The target is a ClbS/DfsB family four-helix bundle protein from Actinomycetes.

Target sequence: MRSYESGTEFQAEITKRGSLFIGEFTDVPDDGWDRLIDGVDRTPRQMIAYQVGWMELLLGWEKDEQADKEVITPAPGFKWNQLGGLYESFYQRWNRKASTYC

Starting nanobody, numbered sequentially like the target: QVQLVESGGGLVQAGGSLRLSCAASGITDSIALMGWYRQAPGKERELVAGIRSSGRRTYYADSVKGRFTISRDNAKNTVYLQMNSLKPEDTAVYYCAAFVLFSYRPFYWGQGTQVTVSS

Modelled complex:
Amino acid sequence: MRSYESGTEFQAEITKRGSLFIGEFTDVPDDGWDRLIDGVDRTPRQMIAYQVGWMELLLGWEKDEQADKEVITPAPGFKWNQLGGLYESFYQRWNRKASTYC
Amino acid sequence: QVQLVESGGGLVQAGGSLRLSCAASGITDSIALMGWYRQAPGKERELVAGIRSSGRRTYYADSVKGRFTISRDNAKNTVYLQMNSLKPEDTAVYYCAAFVLFSYRPFYWGQGTQVTVSS
Repeated sequence: MRSYESGTEFQAEITKRGSLFIGEFTDVPDDGWDRLIDGVDRTPRQMIAYQVGWMELLLGWEKDEQADKEVITPAPGFKWNQLGGLYESFYQRWNRKASTYC
Repeated sequence: QVQLVESGGGLVQAGGSLRLSCAASGITDSIALMGWYRQAPGKERELVAGIRSSGRRTYYADSVKGRFTISRDNAKNTVYLQMNSLKPEDTAVYYCAAFVLFSYRPFYWGQGTQVTVSS
């Protein structure tokens, strides 16, 4: 498992991996964005939202840790036994972001 | 892909200790989080403890805080759960879990190891 020397190094690696992952969806046909990925319980649209949601949480936890703030996990307003609700929040946040920038 | 193999479970008397190990193999540099979940018969699987692959922060369920310690050895791709002051209520199958960011299969589970605490 990889150890990171700084929060900046962690941010850079997560951003790089995130960009590469999103790039894997470049060839999804328009009618495929809302169809379940074979063997996965998420559509391509949901998968991006899911992964971006987790990326933002991990980066936020690292930021709060570096600032000596309390790290609220998994997220404010959600407990570890409420992951279904957390994932739904990811999907809705991503839809708002996509609507704003697209 | 990531494979997880748990070890260290068994039968122990109340007040005793056990140390669980979870060895990860495969594309382990992509693991962002590892943790331990447990499931007692007739109950939902619940988070016991978690640790990031970087940083020093850990997470514990309230029921184990002060008794259990999660740690990692990134060079060995291994996460440990030191369980002290064990109670019969800790009896469960313990599952190692890994979260792999930016993967079509982002969450991986081990096969589980039984922990039984007798009174």

Every structure and every effect on binding described here comes from computational prediction, and none has been measured.

## Candidate 1: Y59→N

In the starting design, the first incumbent, Y59 of the nanobody's CDR2 rests against target T73. Replacing it with asparagine is predicted to be harmless, and the incumbent stays. N59 only grazes target T73 and W80, while hydrogen bonds appear elsewhere, from binder S30 to target R17 and from binder E44 to target N81. The ring's contact may be dispensable in this setting, or the new bonds may offset its loss.

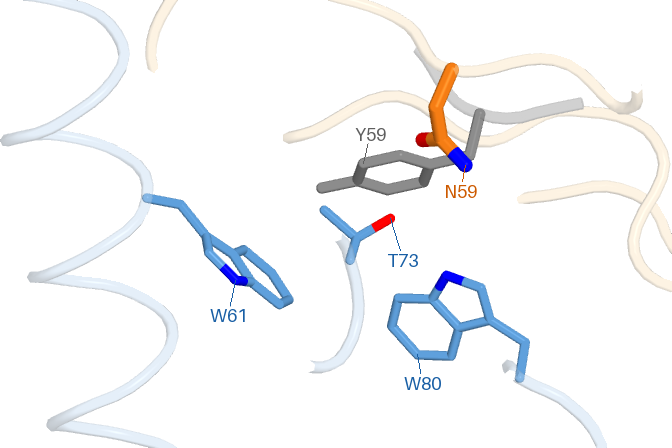
Y59→N beside target W61, T73 and W80, with the old side chain in gray, the new one in orange and target residues in blue. Dashes in these pictures mark polar contacts in a single prediction; only those that persist from model to model count as bonds in the text.

## Candidate 2: S54→D

Binder S54, also in CDR2, lies against target Y4. With aspartate here, predicted affinity falls, and the mutation is dropped. The model cannot place this candidate with confidence, so its contacts are unknown. One possible cause is that the added negative charge is unwelcome near target E62.

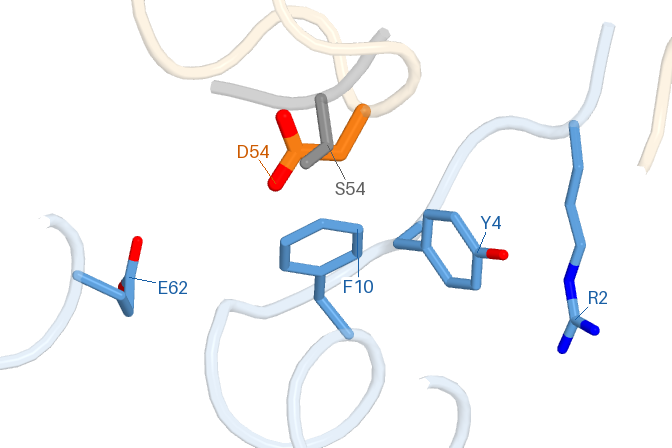
S54→D with target R2, Y4, F10 and E62.

## Candidate 3: L33→K

This mutation puts lysine in place of CDR1 residue L33, which packs against target L58 and W61. Predicted binding is greatly reduced, and the starting design remains the incumbent. Again no reliable pose emerges. Leucine suits such a nonpolar surface, whereas lysine would probably have to shed water from its charged tip with little in return.

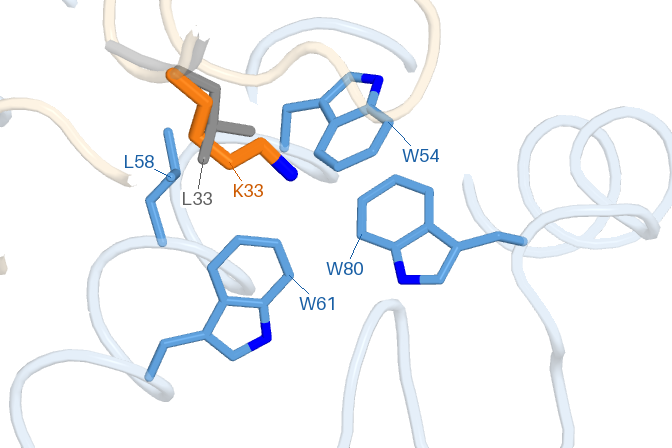
L33→K, laid onto the earlier design's pose, with target W54, L58, W61 and W80.

## Candidate 4: P106→D

P106 in the binder's CDR3 leans on target Y50 and is changed to aspartate. Predicted affinity rises sharply, and this candidate becomes the incumbent. D106 forms a salt bridge with target R42 and a hydrogen bond with Y50. Elsewhere, binder L33 gains contact with target W54, and binder Y104 with target V40. The likely source of the gain is the carboxylate, which pairs with polar groups that proline cannot engage.

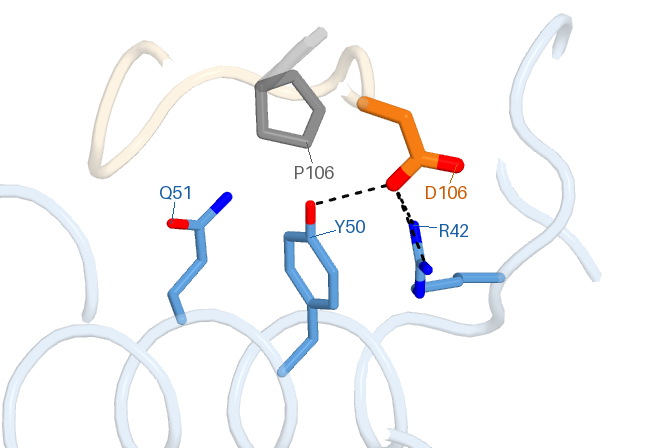
P106→D with target R42, Y50 and Q51.

## Candidate 5: F99→L

In the incumbent, CDR3 residue F99 packs against the rings of target Y50 and W54. Leucine in its place leaves predicted binding essentially unchanged and is not adopted. L99 keeps only the W54 contact, and binder L33 loses its packing on target W54, L58 and W61. A smaller hydrophobic group on W54 appears to suffice, though the contacts do not explain why the losses at L33 cost so little.

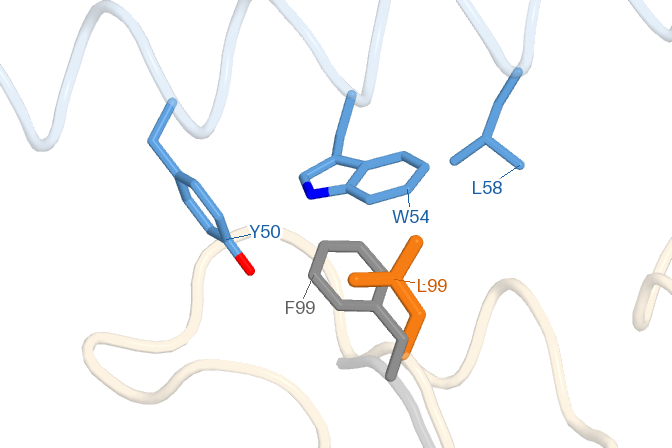
F99→L with target Y50, W54 and L58.

## Candidate 6: F107→Y

Binder F107, in CDR3, also touches target W54, and the mutation to tyrosine adds a single hydroxyl to its ring. The predicted effect is strongly negative, so the incumbent stands. Y107 leaves W54 and only brushes target Y50. Binder L33 loses W54 as well, and binder I31 parts from target M1. Perhaps the hydroxyl finds neither room nor a partner in this aromatic patch, displacing the ring and unsettling other contacts.

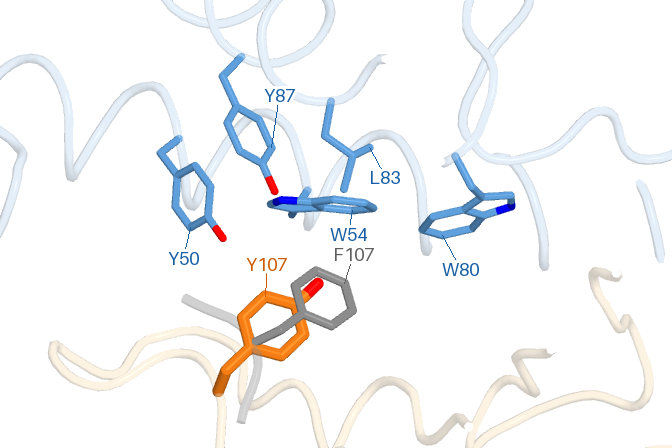
F107→Y with target Y50, W54, W80, L83 and Y87.

## Candidate 7: G55→D

G55 in the binder's CDR2 makes only glancing contact with target E62 and E65. An aspartate here is predicted to be very harmful and is discarded. D55 sits close to the like charge of target E62. Although binder R57 gains a salt bridge to target E65, binder R56 loses its backbone hydrogen bond there and binder S54 leaves target Y4. Repulsion is the likely cause, possibly compounded by the loss of glycine's backbone freedom.

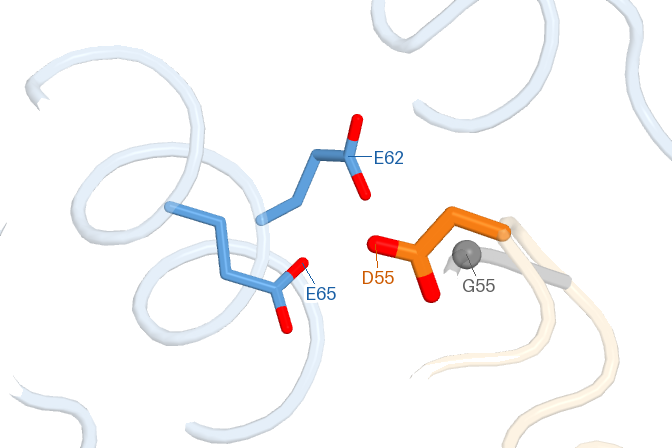
G55→D with target E62 and E65.

## Candidate 8: F99→Y

Binder F99, still against target Y50 and W54, now becomes tyrosine. The predicted effect is neutral, and phenylalanine stays. Y99 keeps both contacts and adds a hydrogen bond to target Q51, but binder L101 loses its packing on target W54, M55 and L58. The polar gain and the nonpolar loss may roughly cancel.

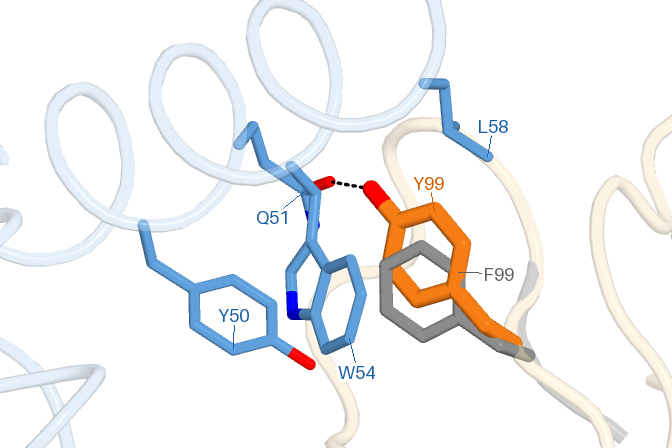
F99→Y with target Y50, Q51, W54 and L58.

## Candidate 9: F102→N

CDR3 residue F102 spreads across target I14, R17, G18, F21, Q51 and M55, and its backbone hydrogen-bonds to Q51. With asparagine instead, predicted binding is improved, and the candidate takes over as incumbent, carrying D106 with it.

N102 touches fewer residues, but it keeps R17, F21 and the Q51 bond and adds a hydrogen bond to the backbone of R17. Binder V100 also gains a backbone bond to target Q51, while binder L101 gives up target W54 and L58. A compact amide may let the loop settle into hydrogen bonds worth more than the lost packing.

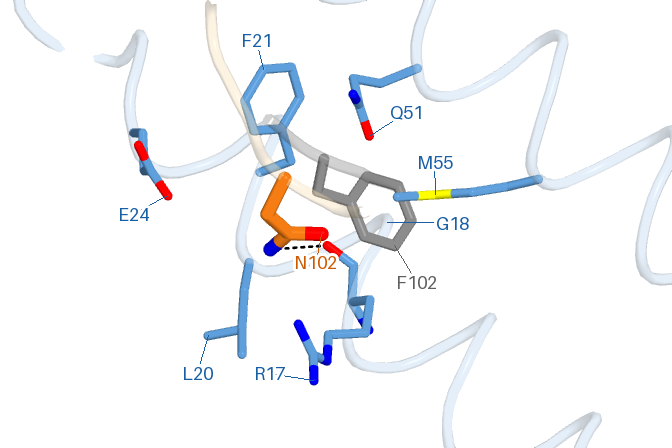
F102→N with target R17, G18, L20, F21, E24, Q51 and M55.

## Candidate 10: S103→G

The next binder residue, S103, hydrogen-bonds through its backbone to target Q51 and is trimmed to glycine. Predicted affinity is much lower, and serine is retained. G103 makes the same bond, so the contacts do not account for the drop. Glycine may make the loop more flexible and thus costlier to hold in its bound shape.

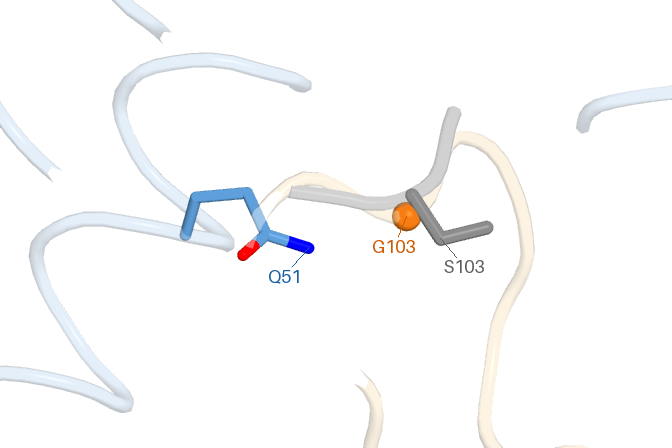
S103→G with target Q51.

## Candidate 11: F99→L

Leucine is tried again at binder position 99, where phenylalanine now touches target Q51 as well as Y50 and W54. Predicted affinity holds about level, leaving the incumbent in place. L99 again contacts only W54, and binder L101 loses target I14. The repeat suggests that this position does not need an aromatic ring.

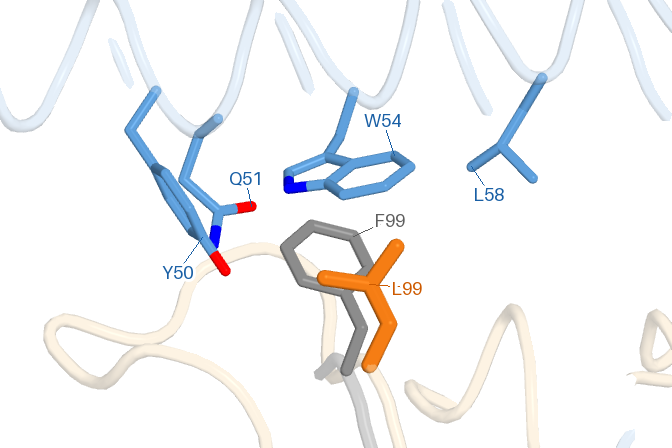
F99→L with target Y50, Q51, W54 and L58.

## Candidate 12: Y59→H

Binder Y59, which in the current incumbent packs against target W80, is changed to histidine. Predicted affinity falls steeply, and the mutation is rejected. H59 only skims target T73 and W80. CDR1 also rearranges, with binder D29 losing target R2 and binder S30 losing its bond to target R17, though it picks up other contacts. Since asparagine was tolerated in the starting design, a smaller side chain alone is not an explanation. The W80 contact may matter in this later setting, but the comparison cannot establish that.

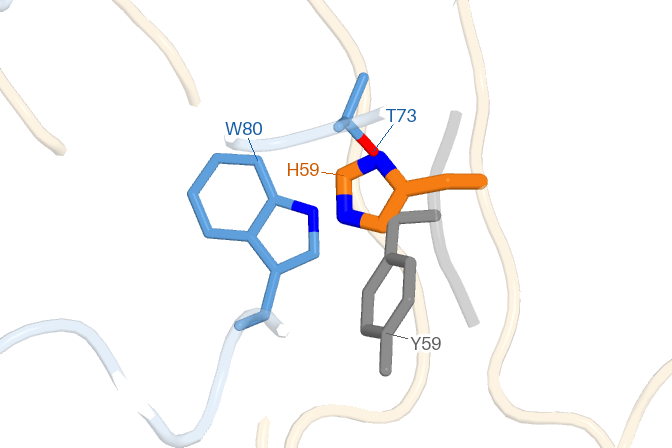
Y59→H with target T73 and W80.

## Candidate 13: R57→F

R57 in the binder's CDR2 lies along target E65 and V71 and hydrogen-bonds to the backbone of target K69. Exchanging it for phenylalanine is predicted to be helpful, and F57 joins N102 and D106 in a new incumbent.

The ring itself makes no stable contact with the target. Its neighbors gain instead: binder S54 hydrogen-bonds to target E62, and binder T58 packs on target W61 and forms a backbone hydrogen bond with target T73. The benefit therefore seems indirect, arising from a better seating of the loop.

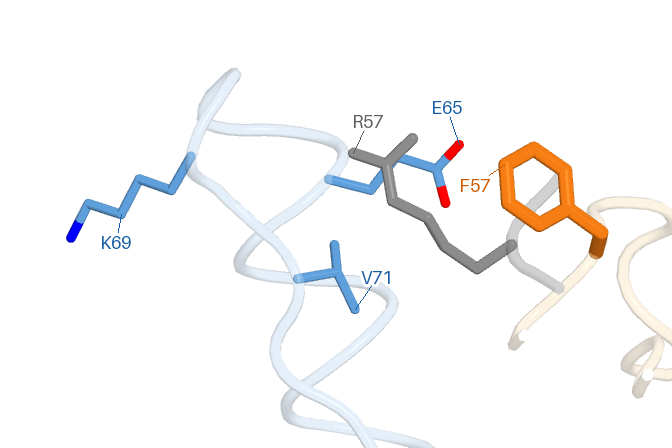
R57→F with target E65, K69 and V71.

## Candidate 14: T28→R

CDR1 residue T28 touches M1, the first residue of the target, and is replaced by arginine. Predicted binding is reduced, so threonine stays. R28 scarcely reaches target M1 and R2. Binder I31 loses M1, binder N74 loses its backbone bond to M1, and binder D29 loses its bond to the backbone of R2. A long cation near target R2 may disturb the fit around the chain end, which new contacts from binder S53 and N74 apparently fail to restore.

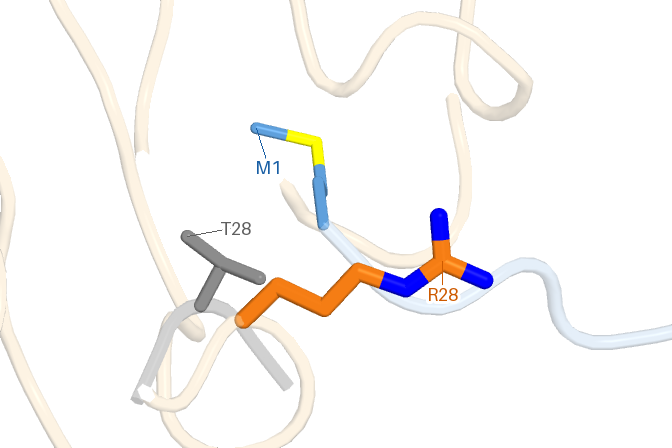
T28→R with target M1.

## Candidate 15: Y104→M

Y104 in the binder's CDR3 packs against target F21, F25 and M47 and hydrogen-bonds to target E24. Methionine proves harmless in the prediction but does not displace the incumbent. M104 keeps all three packing contacts without the hydrogen bond. Covering this nonpolar patch seems to matter more than the hydroxyl's link to E24.

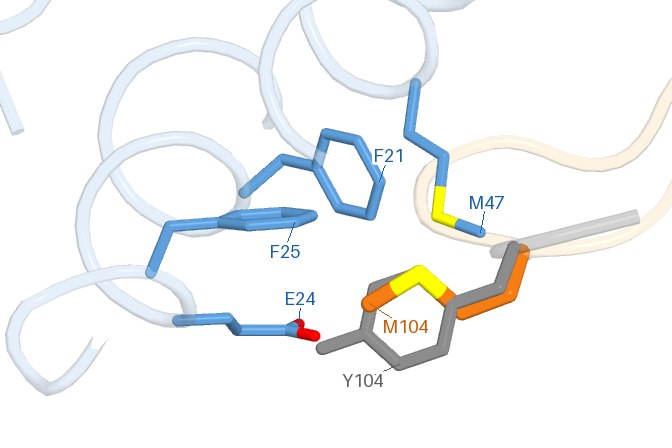
Y104→M with target F21, E24, F25 and M47.

## Candidate 16: N102→K

Binder N102 touches target R17 and F21, bonds to the backbone of R17, and uses its own backbone to bond to target Q51. With lysine here, predicted affinity is far lower, and asparagine is kept. K102 retains F21 and the Q51 bond and even forms a salt bridge with target E24. However, it loses R17, and binder V100 loses its bond to Q51. Both phenylalanine and lysine lack two hydrogen bonds seen with asparagine, and lysine may also suffer from bringing positive charge near R17.

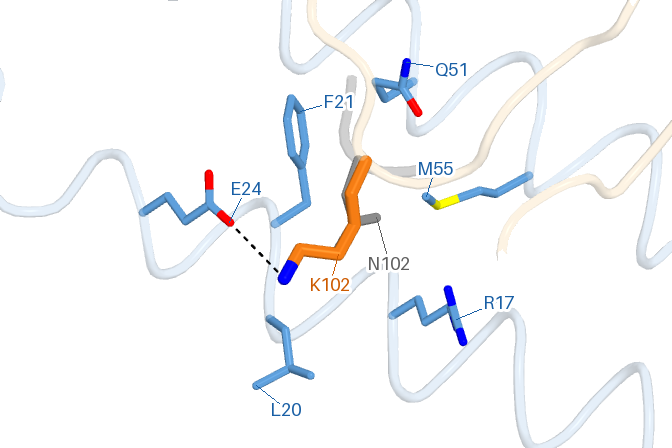
N102→K with target R17, L20, F21, E24, Q51 and M55.

## Candidate 17: F99→N

Binder F99, by now in contact with target Y50, Q51, W54 and L58, is changed to asparagine. The mutation is predicted to be severely harmful and is not carried forward. N99 hydrogen-bonds to Y50 and still touches W54, while binder A32 and L33 pick up contact with target L58. Because leucine and tyrosine were both tolerated, the position probably needs hydrophobic bulk, for which a small amide and its hydrogen bond are a poor substitute.

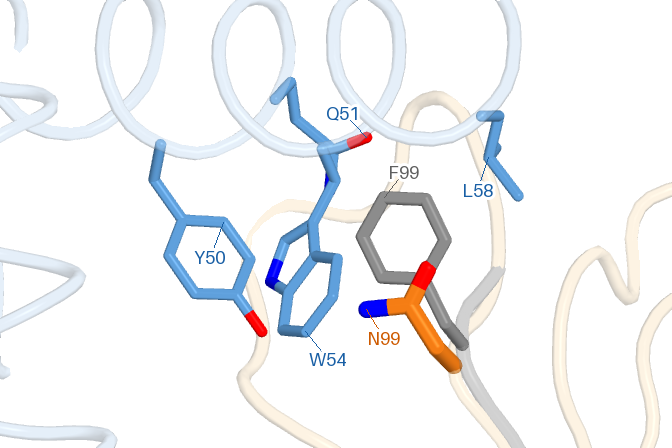
F99→N with target Y50, Q51, W54 and L58.

## Candidate 18: V100→M

CDR3 residue V100 engages the target only through a backbone hydrogen bond to Q51. For methionine the predicted effect is negative, and the incumbent is unchanged. The bond persists, so the contacts offer no explanation. Valine's branched side chain may help shape the loop from within the nanobody.

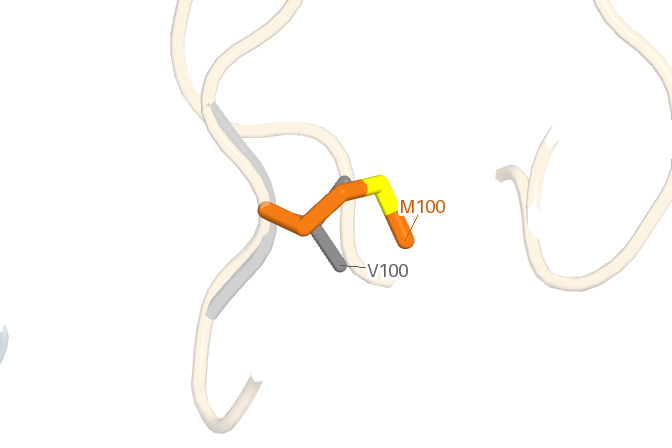
V100→M, with no target residue close enough to be drawn.

## Candidate 19: R52→T

R52 in the binder's CDR2 packs on target W61 and forms salt bridges with target E62 and E65. When it is shortened to threonine, predicted affinity falls, and arginine is retained. T52 makes only marginal contacts, and both bridges disappear. Binder F57 now meets target W61, V71 and T73, but binder T58 loses its hold on W61 and T73. The new packing probably cannot replace a cation that serves two glutamates at once.

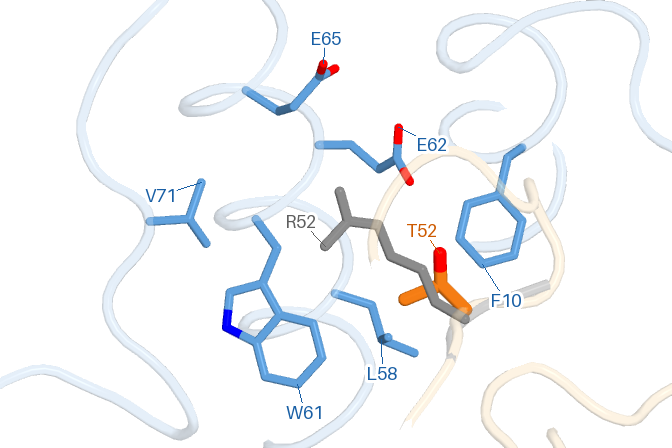
R52→T with target F10, L58, W61, E62, E65 and V71.

## What the predictions favor

The best design overall is candidate 13, which combines P106→D, F102→N and R57→F. Its predicted affinity is much higher than that of the starting nanobody, and its interface is modelled with confidence.

Final sequence: QVQLVESGGGLVQAGGSLRLSCAASGITDSIALMGWYRQAPGKERELVAGIRSSGRFTYYADSVKGRFTISRDNAKNTVYLQMNSLKPEDTAVYYCAAFVLNSYRDFYWGQGTQVTVSS

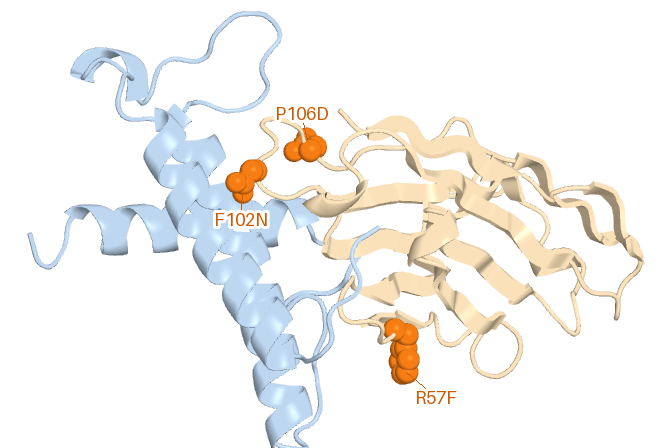
The whole final complex, with the target in pale blue, the binder in pale orange and the side chains that differ from the start as orange spheres.

The predictions favor a hydrophobic center around target W54, L58 and W61, met by binder L33, F99 and F107. Position 99 accepts phenylalanine, leucine or tyrosine, and tyrosine or methionine at binder 104 covers a second patch at target F21, F25 and M47. Lysine at 33, asparagine at 99 and an added hydroxyl at 107 are all strongly disfavored.

Around this center, the predictions reward matched charges and well-placed hydrogen bonds. Aspartate at binder 106, facing target R42, gives the largest predicted gain, and arginine at binder 52 suits target E62 and E65. Acidic residues at binder 54 and 55, near those glutamates, are best avoided. At binder 102, a short neutral amide that bonds to the backbone of target R17 is preferred to a ring or a long cation.

Finally, the predictions favor preserving the loop shapes that let binder residues 100, 102 and 103 bond through their backbones to target Q51, and that let CDR1 and framework N74 hold the target's first residues. That means keeping binder T28, V100 and S103, along with Y59 against target W80 and with F57, which appears to help by repositioning its neighbors.